User: The target is an Actinomycetota protein of the WXG100 type VII secretion family. What is its binding site like?

Target: MPMFGANPEQLADLGRQLQRQIDHIETITSTVQTALGGTTWVGPAREHFEAEWSGSFRQALTRLSQAFDTAGRDCQQRATELTRVMG

Starting antibody Fv: VH: EVQLVQSGAEVKKPGSSVKVSCKASGGTKVYDIYSWVRQAPGQGLEWMGGIMPNDGTANYAQKFQGRVTITADESTSTAYMELSSLRSEDTAVYYCARRIDGLNPDREDKLSWGQGTLVTVSS VL: NFMLTQPHSVSESPGKTVTISCTRSSGSPMKLSLYWYQQRPGSAPTTVIYRADNLQSGVPDRFSGSIDSSSNSASLTISGLKTEDEADYYCQSFRYLRLLAVFGGGTKLTVL

Predicted structure:
């Protein structure tokens, strides 16, 4: 099979691997929520952490998740296009 | 307690668009999430999309991608859902729903529902 | 992406206990993302259970929720069943980072 900048099957695999990272990021979220729920902690420091967790932490994780989704979909679209051109 | 009031029922022709509003009142909220959910006659609940007004992030179900736009106006505490290129199968009750706080486990996480807006698509 | 599967209908007599299952097609139900709603005919849904096993305020304590990671499922249990419990029940899972909600197909509860 002729190569044209990438092996289509390997590129599709990379795309799927990048999108799999989205599930790991979701796992980080549930892990922290579970730990927070299981921790006896009251007061201003807890309230400060909750605000950061719901704010800046959420925003950072959301942006990273979107980046993996975009890159993964791009890889899969390019793999599909390479397969169409070769077929 | 947050209350959601939606705009009134609409009758639309195929090929047109509809824009449904959802006004929130009561409560003080940070990091609110609005969702739009529809229910065709005799059918279950179908998620269409959602928005987090705080950072402007919106996401849509693949089925509606390209036809639905969800927006929010913080100054009026109002969310909107616009569905274009209407077909008869879009006849449904459209609900908005709002979460108070989804990431903090010690808070009551009530999903508040609007009363629903009937959209009828017929010739 | 995943799906949530519920039985189409369940029925039981007043005073008895009923359990409605909700099975996730892949992975286990995440405790902090699983919710149960009740919908009576002609009405908007209302929350019964949040975060798998927390009772929403104003809901009778004969309602309870649980998860079973080994069977990849969640359950809504209603004890001391009353005729006013007759409704449709939906499970839902929510992913906050992606603003994604997945609903089960719903279960019609009949009280005979």
């Amino acid at each position: 099979m002729p190569m044209f900048g990438a092996n289509p099957e390997q590129l599709a695999d990379l795309g799927r691997q990048l999108q799999r990272q989205i599930d790991h990021i979701e796992t980080i979220t549930s892990t922290v929520q579970t730990a927070l729920g299981g921790t006896t902690w009251v007061g201003p420091a807890r309230e400060h952490f909750e605000a950061e967790w719901s704010g800046s932490f959420r925003q950072a994780l959301t942006r990273l998740s979107q980046a993996f989704d975009t890159a993964g979909r791009d890889c899969q679209q390019r793999a599909t296009e390479l397969t169409r051109v070769m077929g | 307690e947050v209350q959601l009031v939606q705009s009134g029922a609409e009758v639309k022709k195929p090929g047109s668009s509809v824009k449904v509003s959802c006004k929130a009142s009561g409560g003080t909220k940070v990091y609110d999430i609005y969702s739009w959910v529809r229910q065709a006659p005799g059918q279950g609940l179908e998620w269409m999309g959602g928005i987090m007004p705080n950072d402007g992030t919106a996401n849509y179900a693949q089925k509606f991608q390209g036809r639905v736009t969800i927006t929010a106006d913080e100054s009026t505490s109002t969310a909107y859902m616009e569905l274009s290129s209407l077909r008869s199968e879009d006849t449904a009750v459209y609900y908005c729903a709002r979460r108070i706080d989804g990431l903090n486990p010690d808070r009551e996480d009530k999903l508040s529902w609007g009363q629903g807006t009937l959209v009828t698509v017929s010739s | 992406n995943f799906m949530l599967t519920q039985p189409h209908s369940v029925s039981e007599s007043p005073g008895k206990t009923v359990t409605i299952s909700c099975t996730r097609s892949s992975g286990s139900p995440m405790k902090l993302s699983l919710y149960w709603y009740q919908q009576r005919p002609g009405s908007a849904p209302t929350t019964v259970i949040y975060r798998a096993d927390n009772l929403q305020s104003g809901v009778p304590d004969r309602f309870s929720g649980s998860i079973d990671s080994s069977s990849n499922s969640a359950s809504l249990t209603i004890s001391g069943l009353k005729t006013e419990d007759e409704a449709d029940y939906y499970c839902q899972s929510f992913r906050y980072l992606r603003l994604l909600a997945v609903f089960g197909g719903g279960t019609k509860l009949t009280v005979l």

Model: It is a helical surface mixing charged, polar and hydrophobic side chains. All structures and outcomes here are computed, not measured. Numbering runs sequentially along each chain. Binder residues carry HC (heavy chain) or LC (light chain); unprefixed residues are the target's. Each design is compared with the best so far, the reference.

User: Suppose LC R98L is introduced. What happens to predicted binding?

Model: LC Arg98 rests against Ile22. Binding likely improves, making this design the reference. Leucine keeps Ile22 and adds Ser65 and Gln66, perhaps because a compact nonpolar side chain fits better. The pose also shifts, giving HC Asp101 a salt bridge to Arg58.

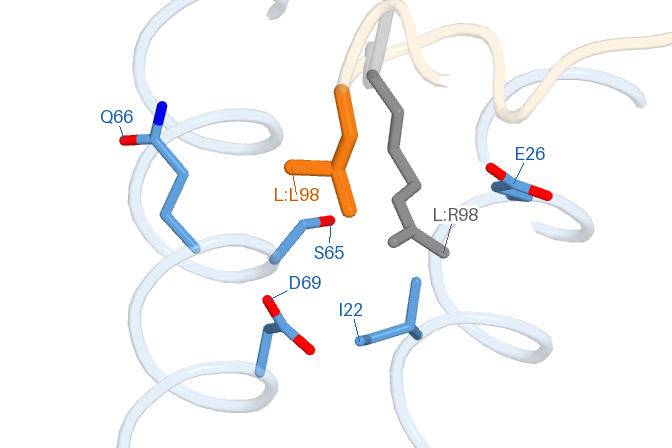
LC R98L (old side chain gray, new orange) beside target Ile22, Ser65 and Gln66 (blue). Only one of the repeated predictions is pictured each time, with dashes for its possible hydrogen bonds; only those that persist from model to model count as bonds in the text.

User: Would HC M52I be expected to raise or lower binding?

Model: HC Met52 grazes Arg58. Binding likely stays about the same. Isoleucine's contact is equally marginal.

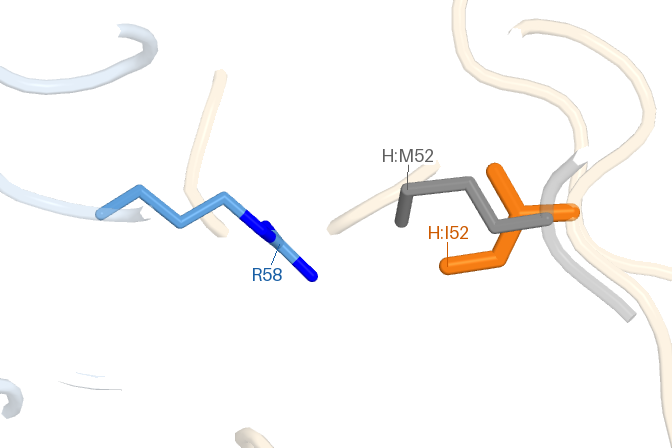
HC M52I beside target Arg58.

User: Does HC P105V lose or gain predicted affinity?

Model: HC Pro105 touches Glu50. Neither gain nor loss is expected. Valine makes no lasting contact, suggesting that touch is dispensable.

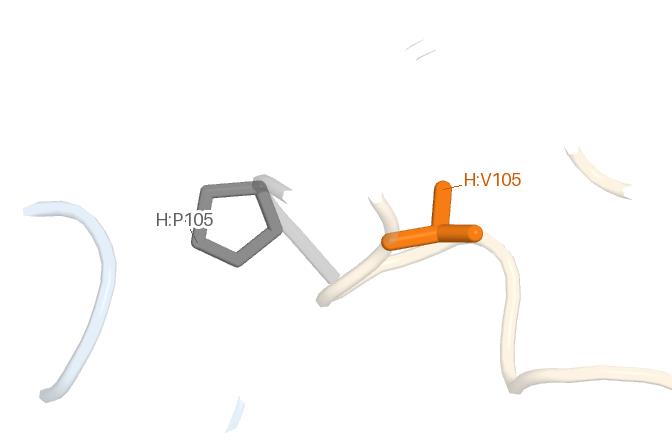
HC P105V, with the old binder overlaid on the new pose.

User: Does LC L98K retain, exceed or fall short of the reference's modelled binding?

Model: LC Leu98 meets Ile22, Ser65 and Gln66. The swap is predicted to fall short. No reliable pose emerges, but lysine and arginine both trail leucine, suggesting this patch disfavors long, positive side chains.

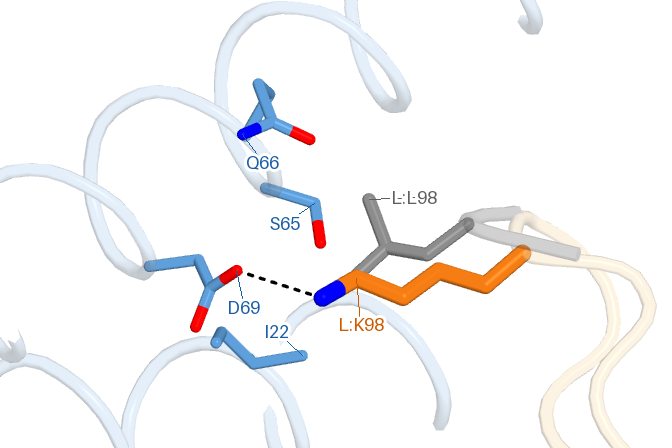
LC L98K beside target Ile22, Ser65 and Gln66.

User: Any expected binding benefit from HC P105Y?

Model: The reference still has HC Pro105 against Glu50. No benefit or harm is predicted. Like valine, tyrosine finds no stable partner, so its ring apparently adds nothing.

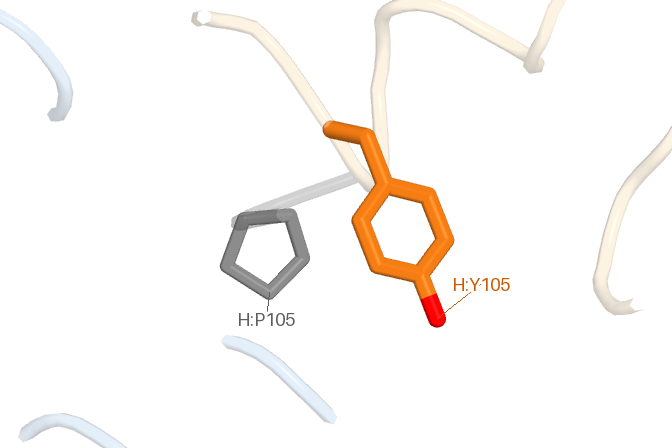
HC P105Y, with old and new binders overlaid.

User: Where does LC P29I stand?

Model: LC Pro29 lies against Thr27 and Ser30. Predicted binding is level with the reference. Isoleucine loses those contacts, and two polar links to Glu26 disappear elsewhere; the contacts don't explain why this costs nothing.

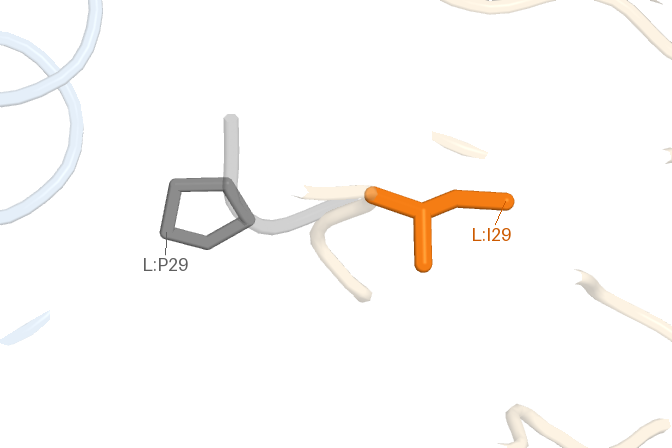
LC P29I, with old and new binders overlaid.

User: Suppose HC R107S is introduced. What happens?

Model: HC Arg107 sits near the similarly charged Arg46. Little change in binding is expected. Serine removes that pairing without engaging the target, so any repulsion is probably minor or offset by changes elsewhere.

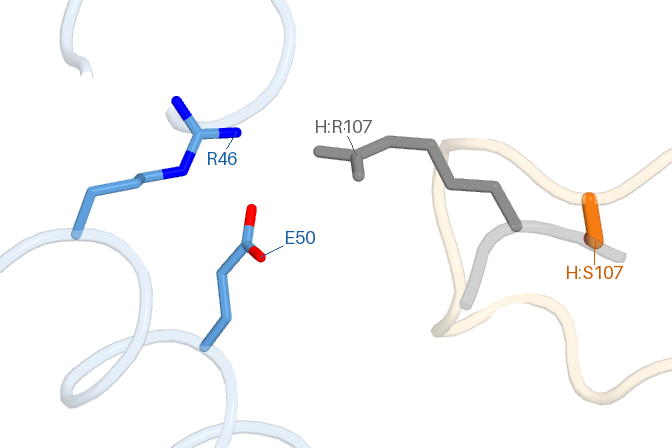
HC R107S beside target Arg46 and Glu50.

User: Would LC L97D be expected to raise or lower binding?

Model: LC Leu97 nestles against Arg58 and Leu61. The swap is predicted to lower binding sharply. The complex cannot be placed reliably, but burying a carboxylate beside Leu61 would plausibly be costly, since charged groups resist losing their water.

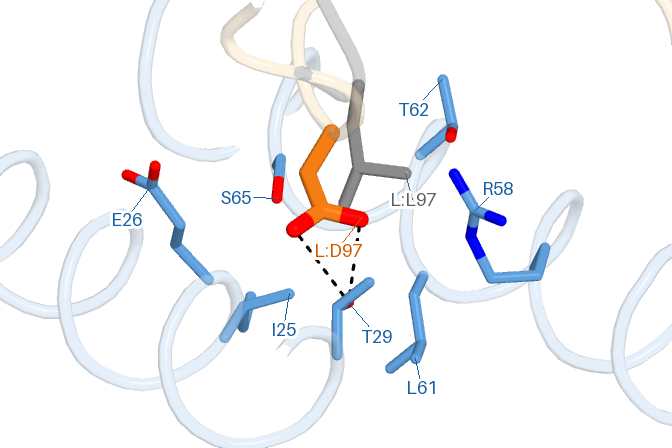
LC L97D beside target Ile25, Arg58 and Leu61.

User: Does LC R95D lose or gain modelled affinity?

Model: LC Arg95 touches Ile22 and forms salt bridges with Asp23 and Glu26. A large loss is predicted. The new geometry is uncertain, but reversing the charge probably turns attraction to those acids into repulsion.

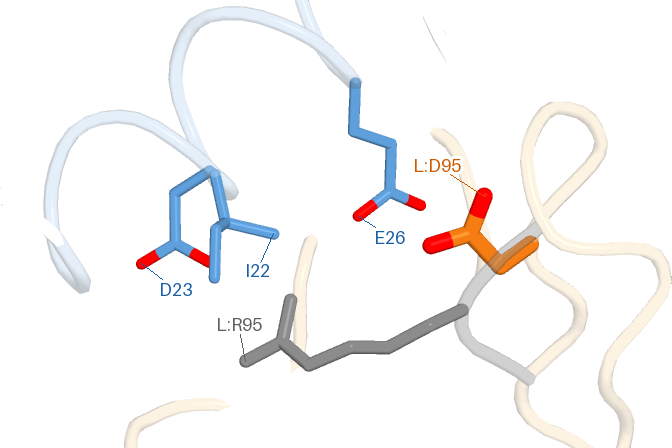
LC R95D beside target Ile22, Asp23 and Glu26.

User: Does LC K31L retain, exceed or fall short of the reference's computed binding?

Model: LC Lys31 has no consistent target contact. The design retains predicted binding. Although the pose shifts, leucine also stays unengaged, which may explain the tie.

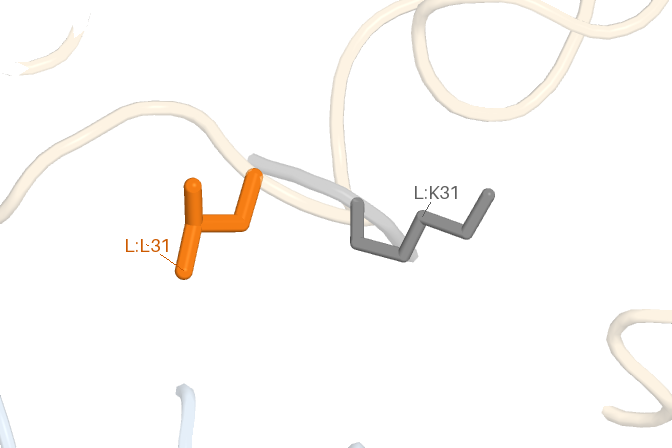
LC K31L, with old and new binders overlaid.

User: Any benefit from HC L103F?

Model: HC Leu103 contacts Thr29, Gln33, Trp53, Ser54 and Arg58. There is a predicted benefit, and this design becomes the reference. Phenylalanine keeps the last three contacts, and its ring may fit better against Trp53 and the hydrocarbon stretch of Arg58. New hydrogen bonds, from HC Gly102 to Gln33 and LC Asn1 to Asp69, may contribute.

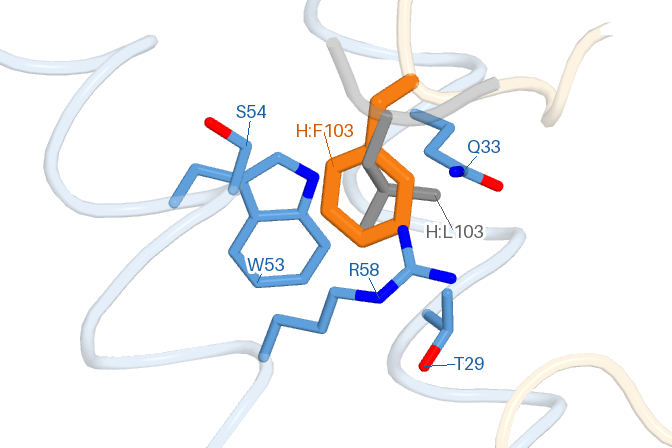
HC L103F beside target Trp53, Ser54 and Arg58.

User: Where does HC N54I stand?

Model: HC Asn54 makes no persistent contact. Modelled binding is level with the reference. Isoleucine makes none either, so the position seems peripheral.

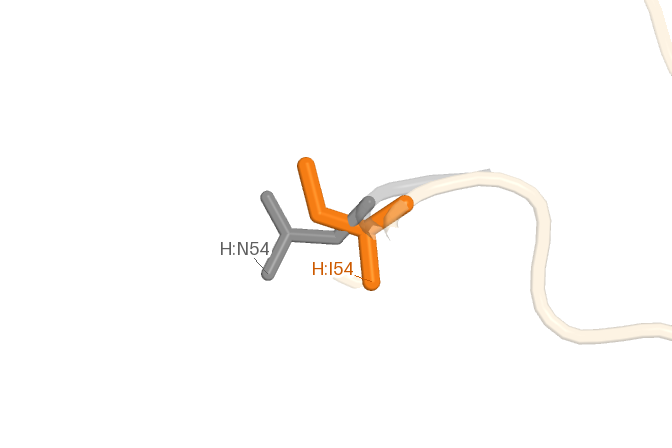
Close-up of HC N54I.

User: Suppose HC G102L is introduced. What happens?

Model: HC Gly102 hydrogen-bonds to Gln33 through its backbone. Predicted binding improves greatly, and this design becomes the reference. Leucine gives up that bond and lies against Glu26 and Thr29, probably filling space that glycine leaves empty. Glu26 also gains contact with LC Leu32 and a hydrogen bond from the LC Leu97 backbone.

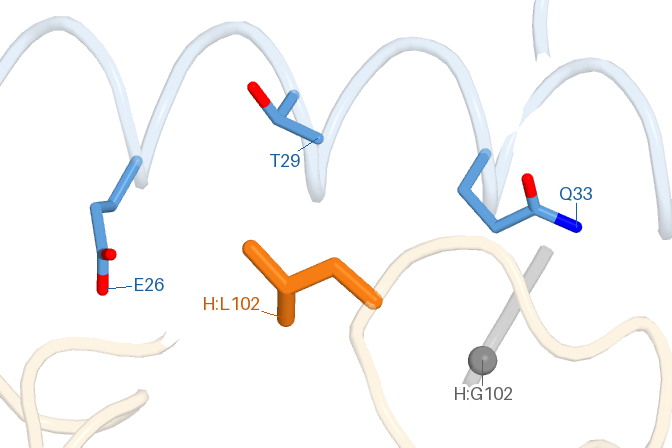
HC G102L beside target Glu26, Thr29 and Gln33.

User: Would LC Y96K be expected to raise or lower binding?

Model: LC Tyr96 leans on Glu26 and hydrogen-bonds to it through the backbone. Predicted binding drops steeply. Lysine keeps the bond but loses the packing and forms no salt bridge, suggesting the ring's fit matters more than an opposite charge.

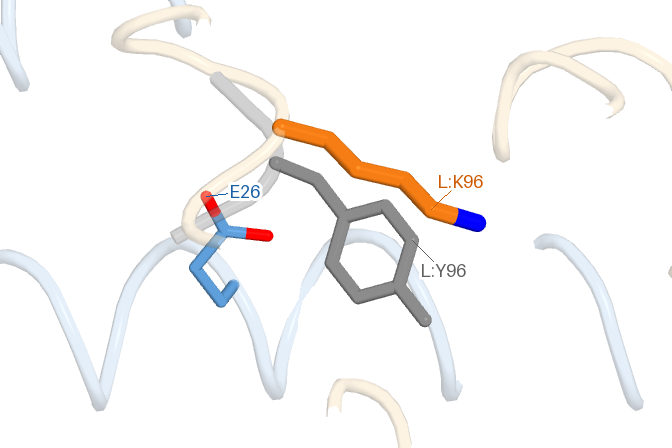
LC Y96K beside target Glu26.

User: Does LC S26R lose or gain computed affinity?

Model: LC Ser26 brushes Arg16 and Arg20. The design loses predicted affinity. Arginine only skims Gln19 and Asp23, while HC Leu102 trades Glu26 and Thr29 for Gln33. That disturbed packing may account for the loss.

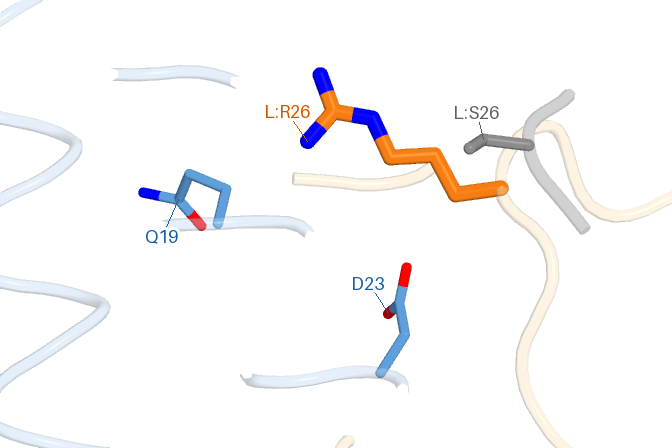
LC S26R, with binders overlaid, beside target Gln19 and Asp23.

User: Which design is best overall?

Model: The one carrying LC R98L, HC L103F and HC G102L. It is predicted to bind far better than the start, with a confidently modelled interface.

Final design: VH: EVQLVQSGAEVKKPGSSVKVSCKASGGTKVYDIYSWVRQAPGQGLEWMGGIMPNDGTANYAQKFQGRVTITADESTSTAYMELSSLRSEDTAVYYCARRIDLFNPDREDKLSWGQGTLVTVSS VL: NFMLTQPHSVSESPGKTVTISCTRSSGSPMKLSLYWYQQRPGSAPTTVIYRADNLQSGVPDRFSGSIDSSSNSASLTISGLKTEDEADYYCQSFRYLLLLAVFGGGTKLTVL

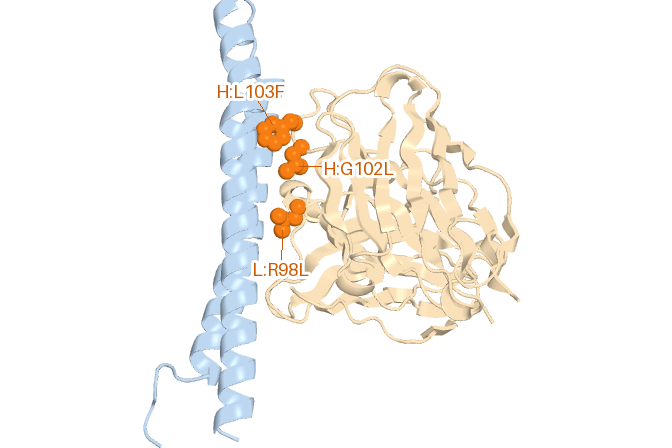
The final complex, target pale blue and binder pale orange, with changed side chains as orange spheres.

User: What does this target want from a binder?

Model: The predictions favor an interface carried by the third binding loop of each chain. On HC, they favor leucine at 102 against Glu26 and Thr29, and an aromatic ring at 103 against Trp53 and Arg58, with HC Asp101 pairing with Arg58. On LC, they favor a positive side chain at 95 near Asp23, tyrosine at 96 against Glu26, and leucines at 97 and 98 against Leu61 and Ile22, respectively.

They disfavor aspartate at LC 95 or 97, lysine at LC 96, positive side chains at LC 98, and arginine at LC 26. The swaps tried at HC 52, 54, 105 and 107 and LC 29 and 31 make little predicted difference.